Student: The site on this target, a DinB family protein from Bacteroidota, mixes acidic and basic side chains with histidines and hydrophobic groups, mostly on helices. How can one binder satisfy such varied chemistry?

The target is: MKNYLDALETQRTLLLEKTEHLNTPQYNVIPPGYNNNIIWNMGHTLVVSESYLYRNTPFARPAHPFDTAVFKRGTRPDQALNDFGISLVRKSLHDTVPVFQKMLEESGHEINRLITEEDLRFVLFHESIHYRTISALMQYSQ

The starting binder, a nanobody, is: QVQLVESGGGLVQAEGSLRLSCLVSGDVFDIDDMGWYRQAPGKQREFVARISDEDLIQYADSVRGRFTISKDNSKKTLYLQMGSLQPEDTAVYYCRLLADYVYWGQGTQVTVSS

Here is the predicted structure of the unmutated complex.
């Protein structure tokens, strides 16, 4: 169980490093043949990961200083995010695993009673799919 | 109130086929995925298949290539087409909906005779 959380944190670090050098237009462009952009895919991984991690817990999901509803399944980017909005999404992505681990430690709850190994593996799989989409989108922007 | 009702179980000979259905009733919010689990007598419940709200599909290795999960959002129904059934597939099959809460059906018995 802890190894899957560590893997998720590693994947987040890789995603944040991969996208660190992009400018604001690159995050926001929706290429021909696509329905979304890099920043939407990043926000979407945040929303889905928190849904799986928190659903069966007594914890409140973290509050974010941006509207997470715009990243849910079935949505599309309708407004570009500025530099500040992008930095807020990136910080929330960075903080996902440490914040959840702190809640486990402070509460004394055991993760294996809150989420199954199969559900954590699915979170990693979902993240890997969107990571590949982000990679493809980045090639368009080169 | 949300209810999940499985149907389509029964007795079938080895190498046979069955199609399970799971009807979702009630108002459900924030759906992540729907899936099938099974429990044989004396064993722990095990994962069979899931389909996410993005249509991403995952199968347990033991059923890959033999079972097909699908959904019909207009009918609020999840399906499991089970082919090439073997006695080891004998179990109670449960529908799970992962949404605002975790919802489980009551299960449907599948018995595969040799």

Tutor: We can explore that through mutants, each made from the best design so far. Every structure and binding outcome here is computed, and none comes from measurement. Residues are numbered sequentially along each chain, without an antibody numbering scheme.

Student: Take E54S/A99V. In the binder's CDR2 loop, Glu54 hydrogen-bonds to target His44, His126 and His130 and touches Arg73. In CDR3, Ala99 makes a backbone hydrogen bond to target Arg55. Where does this mutant stand against the start?

Tutor: Far behind in predicted binding, with no reliable placement on the target. Serine is probably too short to reach the histidines, though either change could be responsible.

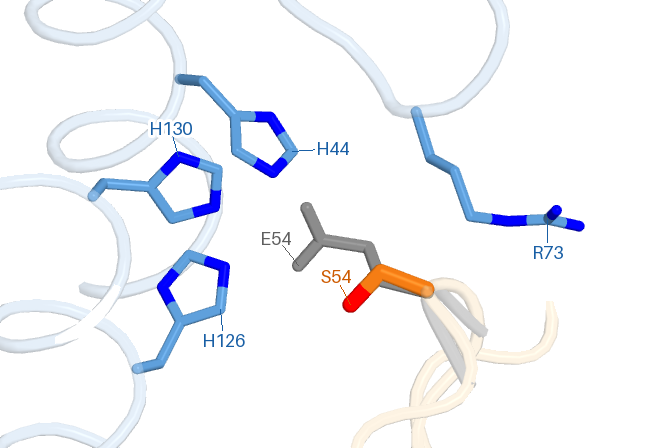
E54S on the earlier pose, with the old side chain gray, the new one orange, and target His44, Arg73, His126 and His130 blue. Each close-up shows one of several predicted models, with close polar atoms joined by dashes; some don't hold up in repeat predictions, and the text doesn't count them.

Student: L98F/A99Q replaces that same alanine along with Leu98, which rests against target Tyr52 and Arg55. How does it bind?

Tutor: It is predicted to bind much more weakly than the start. No convincing complex forms. The larger side chains may crowd the area around Arg55, but their effects cannot be separated.

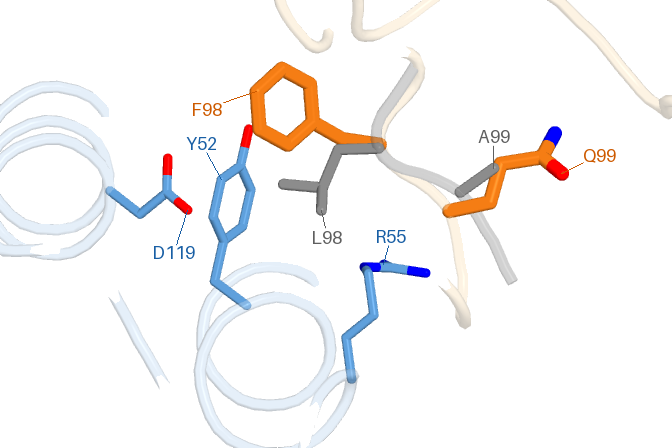
L98F/A99Q on the earlier pose, beside target Tyr52, Arg55 and Asp119.

Student: Binder Asp53, in CDR2, forms a salt bridge with Arg73 on a target loop. Does D53E gain or lose affinity?

Tutor: It loses a great deal of predicted affinity, and its position becomes uncertain. The charge is unchanged, so the extra methylene may put the carboxylate in the wrong place.

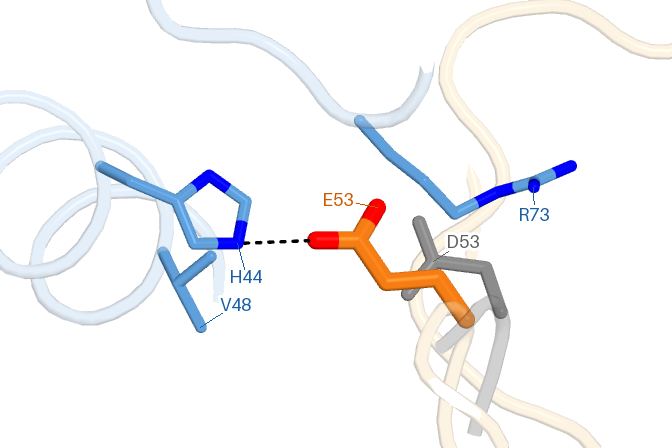
D53E with target His44, Val48 and Arg73.

Student: In F29T/V102E, Phe29 of CDR1 has no consistent target contact, while Val102 of CDR3 leans on target Arg55. Where does this one stand?

Tutor: Far ahead of the start in predicted binding, so both changes carry forward. Thr29 also lacks a steady partner, and Glu102 lies near target Asp119, a like charge. These contacts do not explain the gain, and neither change can take sole credit.

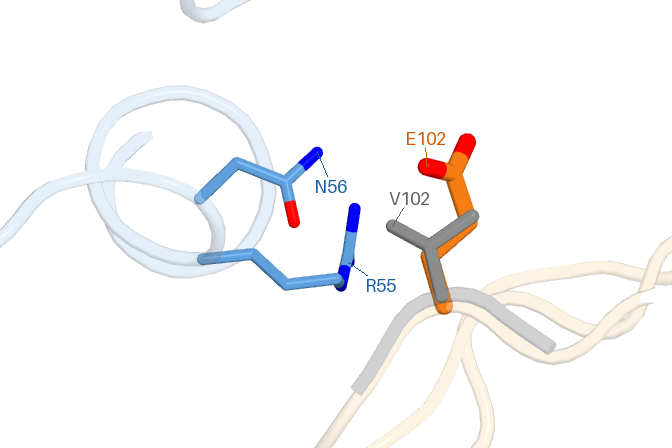
V102E with target Arg55 and Asn56.

Student: Arg50, in CDR2, forms a salt bridge with target Asp119, hydrogen-bonds to the backbone of Glu118 and touches Phe122. Describe how R50H binds compared with the best design so far.

Tutor: Much more weakly, by prediction, with no settled binding position. Histidine is shorter and mostly neutral, so it probably cannot replace arginine's reach or charge.

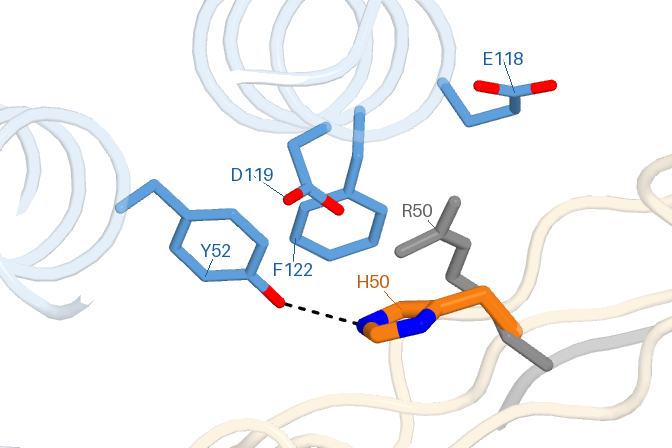
R50H with target Tyr52, Glu118, Asp119 and Phe122.

Student: L98W enlarges the binder leucine lying against target Tyr52 and Arg55. Is affinity gained or lost?

Tutor: Predicted affinity is gained, and L98W is kept. Trp98 lies against target Arg55 and Asn56. Binder Asp33 gains a salt bridge to Arg55, and framework Tyr37 now touches and hydrogen-bonds to target Glu118. Binder Asp30 loses its bridge to target Lys72, while binder Asp32 and Arg50 lose some packing. The broad indole ring may suit arginine's flat charged group, although the shifts elsewhere could also matter.

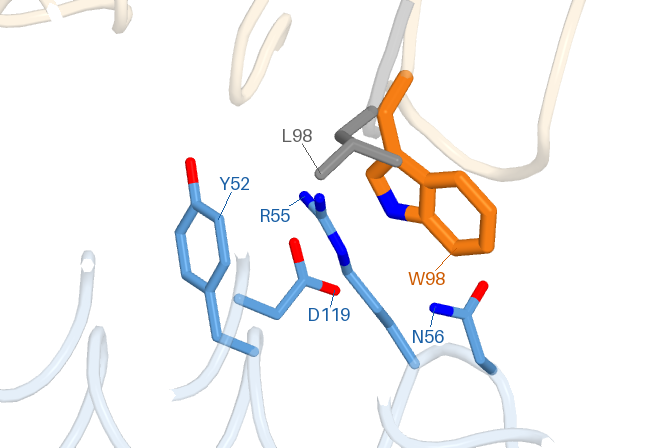
L98W with target Tyr52, Arg55, Asn56 and Asp119.

Student: Besides that bridge to Arg55, Asp33 of CDR1 touches and hydrogen-bonds to target Tyr52. Where does D33Q stand?

Tutor: Far behind the best design so far in the predictions, with no dependable docking. Glutamine can hydrogen-bond, but it is longer and uncharged, which suggests that this spot suits a short acid.

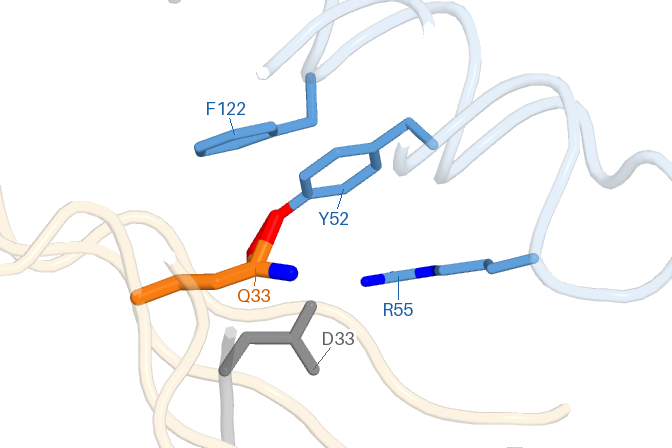
D33Q with target Tyr52, Arg55 and Phe122.

Student: Leu56, in CDR2, nestles among target Phe122, Phe125, His126 and Ile129. How does L56H bind?

Tutor: It is expected to bind much more weakly, and no clear arrangement emerges. That helical patch is largely hydrophobic, so burying a polar imidazole there is probably costly.

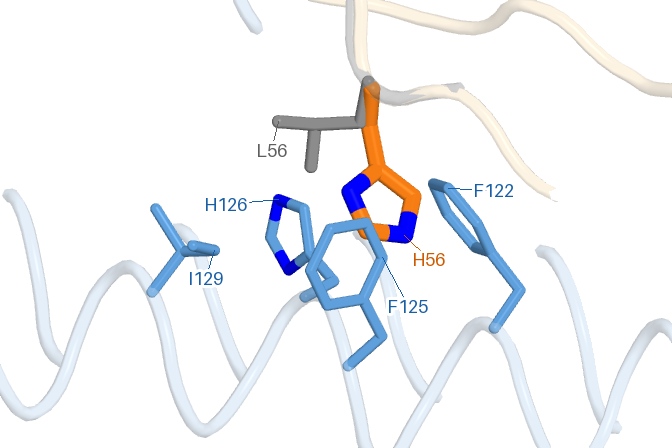
L56H on the earlier pose, beside target Phe122, Phe125, His126 and Ile129.

Student: D33G/W98L removes the acid that meets target Tyr52 and Arg55, and turns the tryptophan against Arg55 and Asn56 back into leucine. Does affinity rise or fall?

Tutor: Computed affinity falls sharply, and the complex is poorly defined. Leucine has already fared worse than tryptophan here, and glycine plausibly adds to the cost by giving up the salt bridge and loosening the loop.

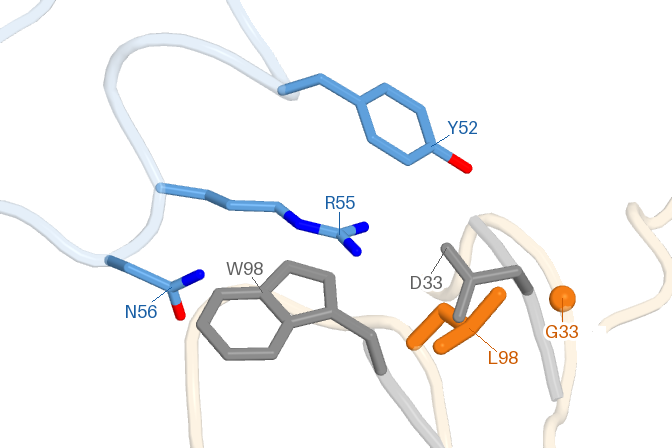
D33G/W98L on the earlier pose, beside target Tyr52, Arg55 and Asn56.

Student: In CDR2, binder Ser52 touches target Phe122, while binder Gln58 rests on target Glu118 and hydrogen-bonds to its backbone. Where does S52Y/Q58A stand?

Tutor: Far behind in modelled binding, without a trustworthy placement. Tyrosine may be too bulky for the serine's space, and alanine cannot make glutamine's side-chain hydrogen bond. Either could account for the loss.

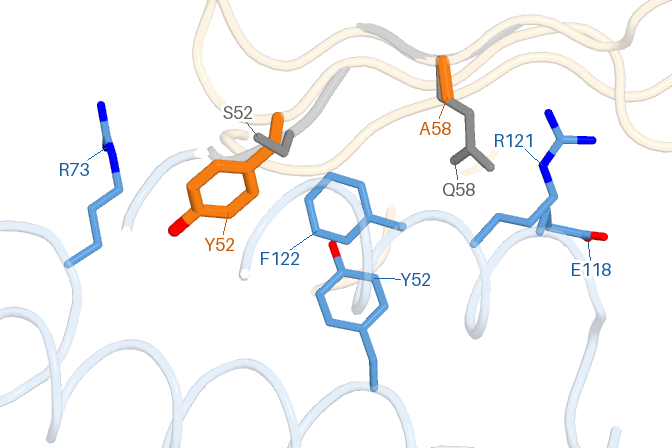
S52Y/Q58A on the earlier pose, beside target Tyr52, Arg73, Glu118, Arg121 and Phe122.

Student: E54T changes only the glutamate that hydrogen-bonds to target His44, His126 and His130 and touches Arg73. How does it bind?

Tutor: Much more weakly than the best design so far, the prediction says, and it finds no definite position. Like serine, threonine is short and neutral, so the histidines seem to need glutamate's length, its charge or both.

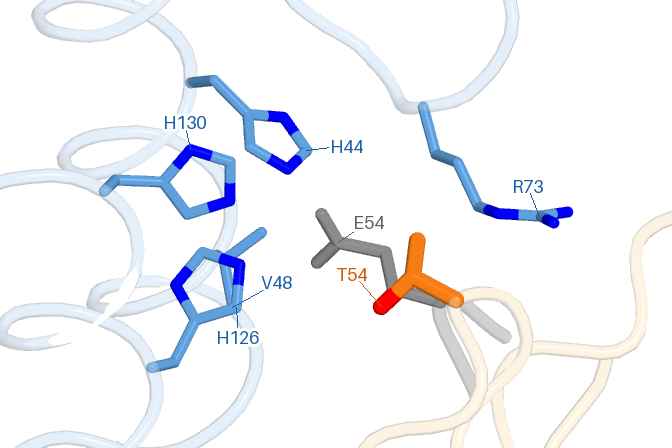
E54T on the earlier pose, beside target His44, Val48, Arg73, His126 and His130.

Student: Asp32, in CDR1, hydrogen-bonds to target Ser51 and forms a salt bridge with Arg55. Does D32E gain or lose affinity?

Tutor: It gains predicted affinity and becomes the best design so far. Glu32 keeps both interactions, and binder Arg50 regains its contact with target Phe122. The longer side chain may reach the same partners with less strain. The same swap at binder position 53 goes the other way, so even conservative changes depend on their surroundings.

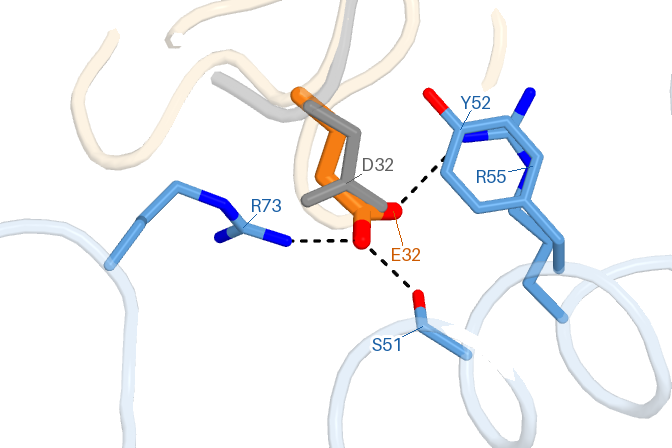
D32E with target Ser51, Tyr52, Arg55 and Arg73.

Student: With Glu32 in place, binder Glu54 still hydrogen-bonds to the target histidines and lies against His44. Where does E54T stand on this background?

Tutor: Far behind in predicted binding. The nanobody docks differently, with Thr54 only grazing target Arg132. This supports the idea that Glu54 helps set the binder's orientation.

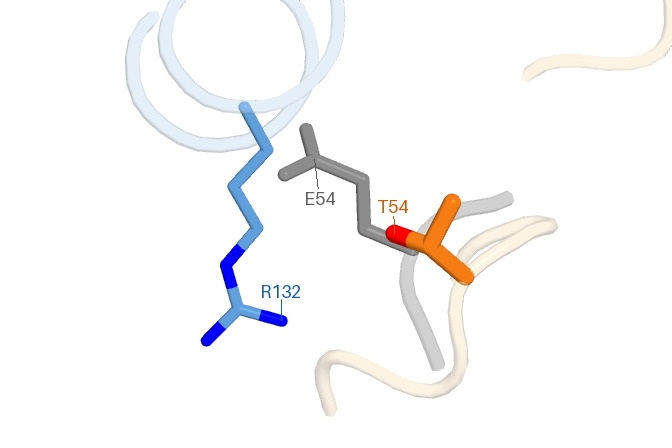
E54T near target Arg132, with the earlier binder laid onto the mutant's pose.

Student: E32L puts leucine in place of the glutamate that engages target Ser51 and Arg55. Describe its binding.

Tutor: It is modelled to bind much more weakly. Leu32 touches target Ser51 and Tyr52, but makes neither the hydrogen bond nor the salt bridge. Binder Asp33 also loses its bridge to Arg55, and binder Tyr37 its hydrogen bond to target Glu118. New contacts from binder Trp98 and Ala99 apparently cannot make up for the missing acid.

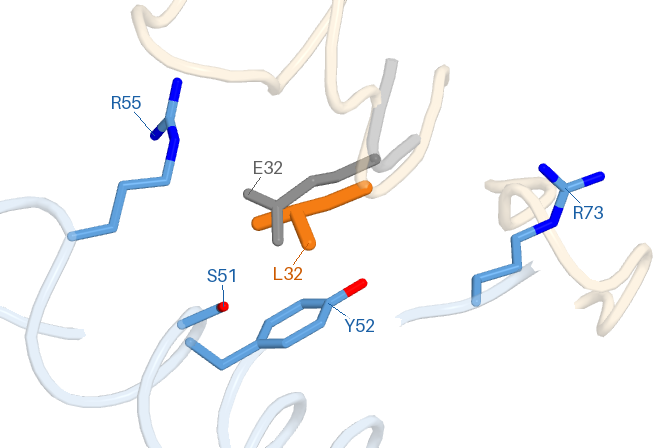
E32L with target Ser51, Tyr52, Arg55 and Arg73.

Student: In the best design so far, Trp98 lies against target Arg55 and hydrogen-bonds to Asn56. Does W98V gain or lose affinity?

Tutor: It loses heavily in the prediction. Val98 still touches Arg55 but has no bond to Asn56, and binder Tyr37 and Arg50 lose their hydrogen bonds to target Glu118. The large ring may help seat the wider interface in a way valine cannot.

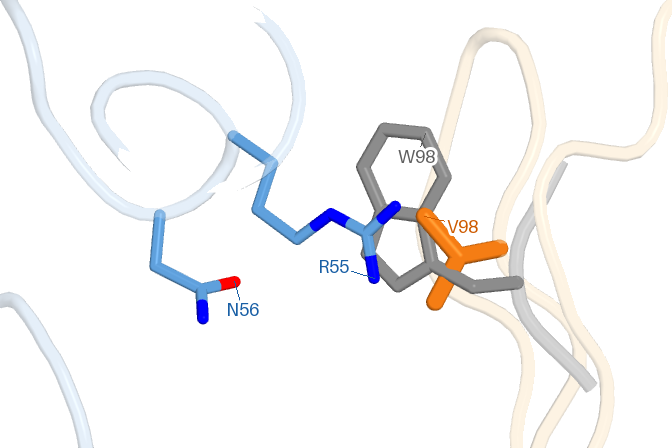
W98V with target Arg55 and Asn56.

Student: D33Y puts an aromatic ring where the binder's aspartate meets target Tyr52 and Arg55. Where does it stand?

Tutor: Far behind in computed binding, with no well-defined complex. Tyrosine, like glutamine and glycine, lacks the negative charge, which again points to a compact acid here.

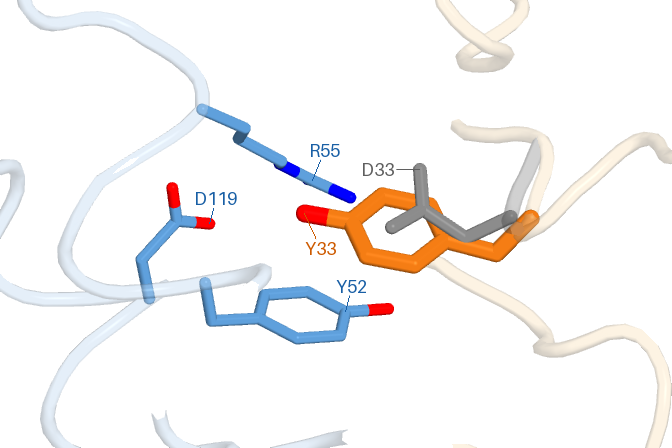
D33Y on the earlier pose, beside target Tyr52, Arg55 and Asp119.

Student: Which design is best overall?

Tutor: The one carrying F29T/D32E/L98W/V102E. It is predicted to bind far better than the start, and its interface is modelled with confidence.

Its sequence is: QVQLVESGGGLVQAEGSLRLSCLVSGDVTDIEDMGWYRQAPGKQREFVARISDEDLIQYADSVRGRFTISKDNSKKTLYLQMGSLQPEDTAVYYCRLWADYEYWGQGTQVTVSS

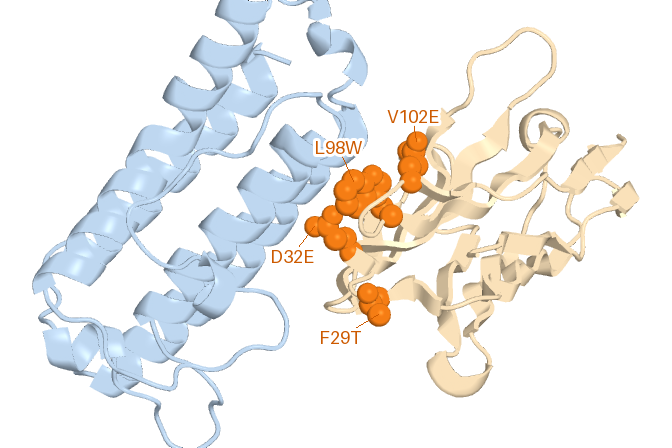
The whole final complex, with the target pale blue, the binder pale orange and the side chains that differ from the start as orange spheres.

Student: What does this target want from a binder, then?

Tutor: The predictions favor acids of particular lengths. The binder's Glu32 and Asp33 both pair with target Arg55, and hydrogen-bond to target Ser51 and Tyr52 respectively. Binder Asp53 meets target Arg73, and binder Glu54 reaches target His44, His126 and His130.

They also favor a long, positive Arg50 facing target Glu118 and Asp119, a hydrophobic Leu56 on the patch around target Phe122, and a broad Trp98 against target Arg55 and Asn56. The framework takes part too, with Tyr37 and Phe47 on target Glu118 and Asp61 paired with target Arg121. Binder Thr29 and Glu102 are favored as a pair, for unclear reasons.

In the binder, the predictions argue against removing the acids at 32, 33 or 54, lengthening Asp53, putting histidine at 50 or 56, shrinking Trp98, or combining a bulky residue at 52 with a trimmed one at 58. At this site, a side chain's reach appears to matter along with its charge.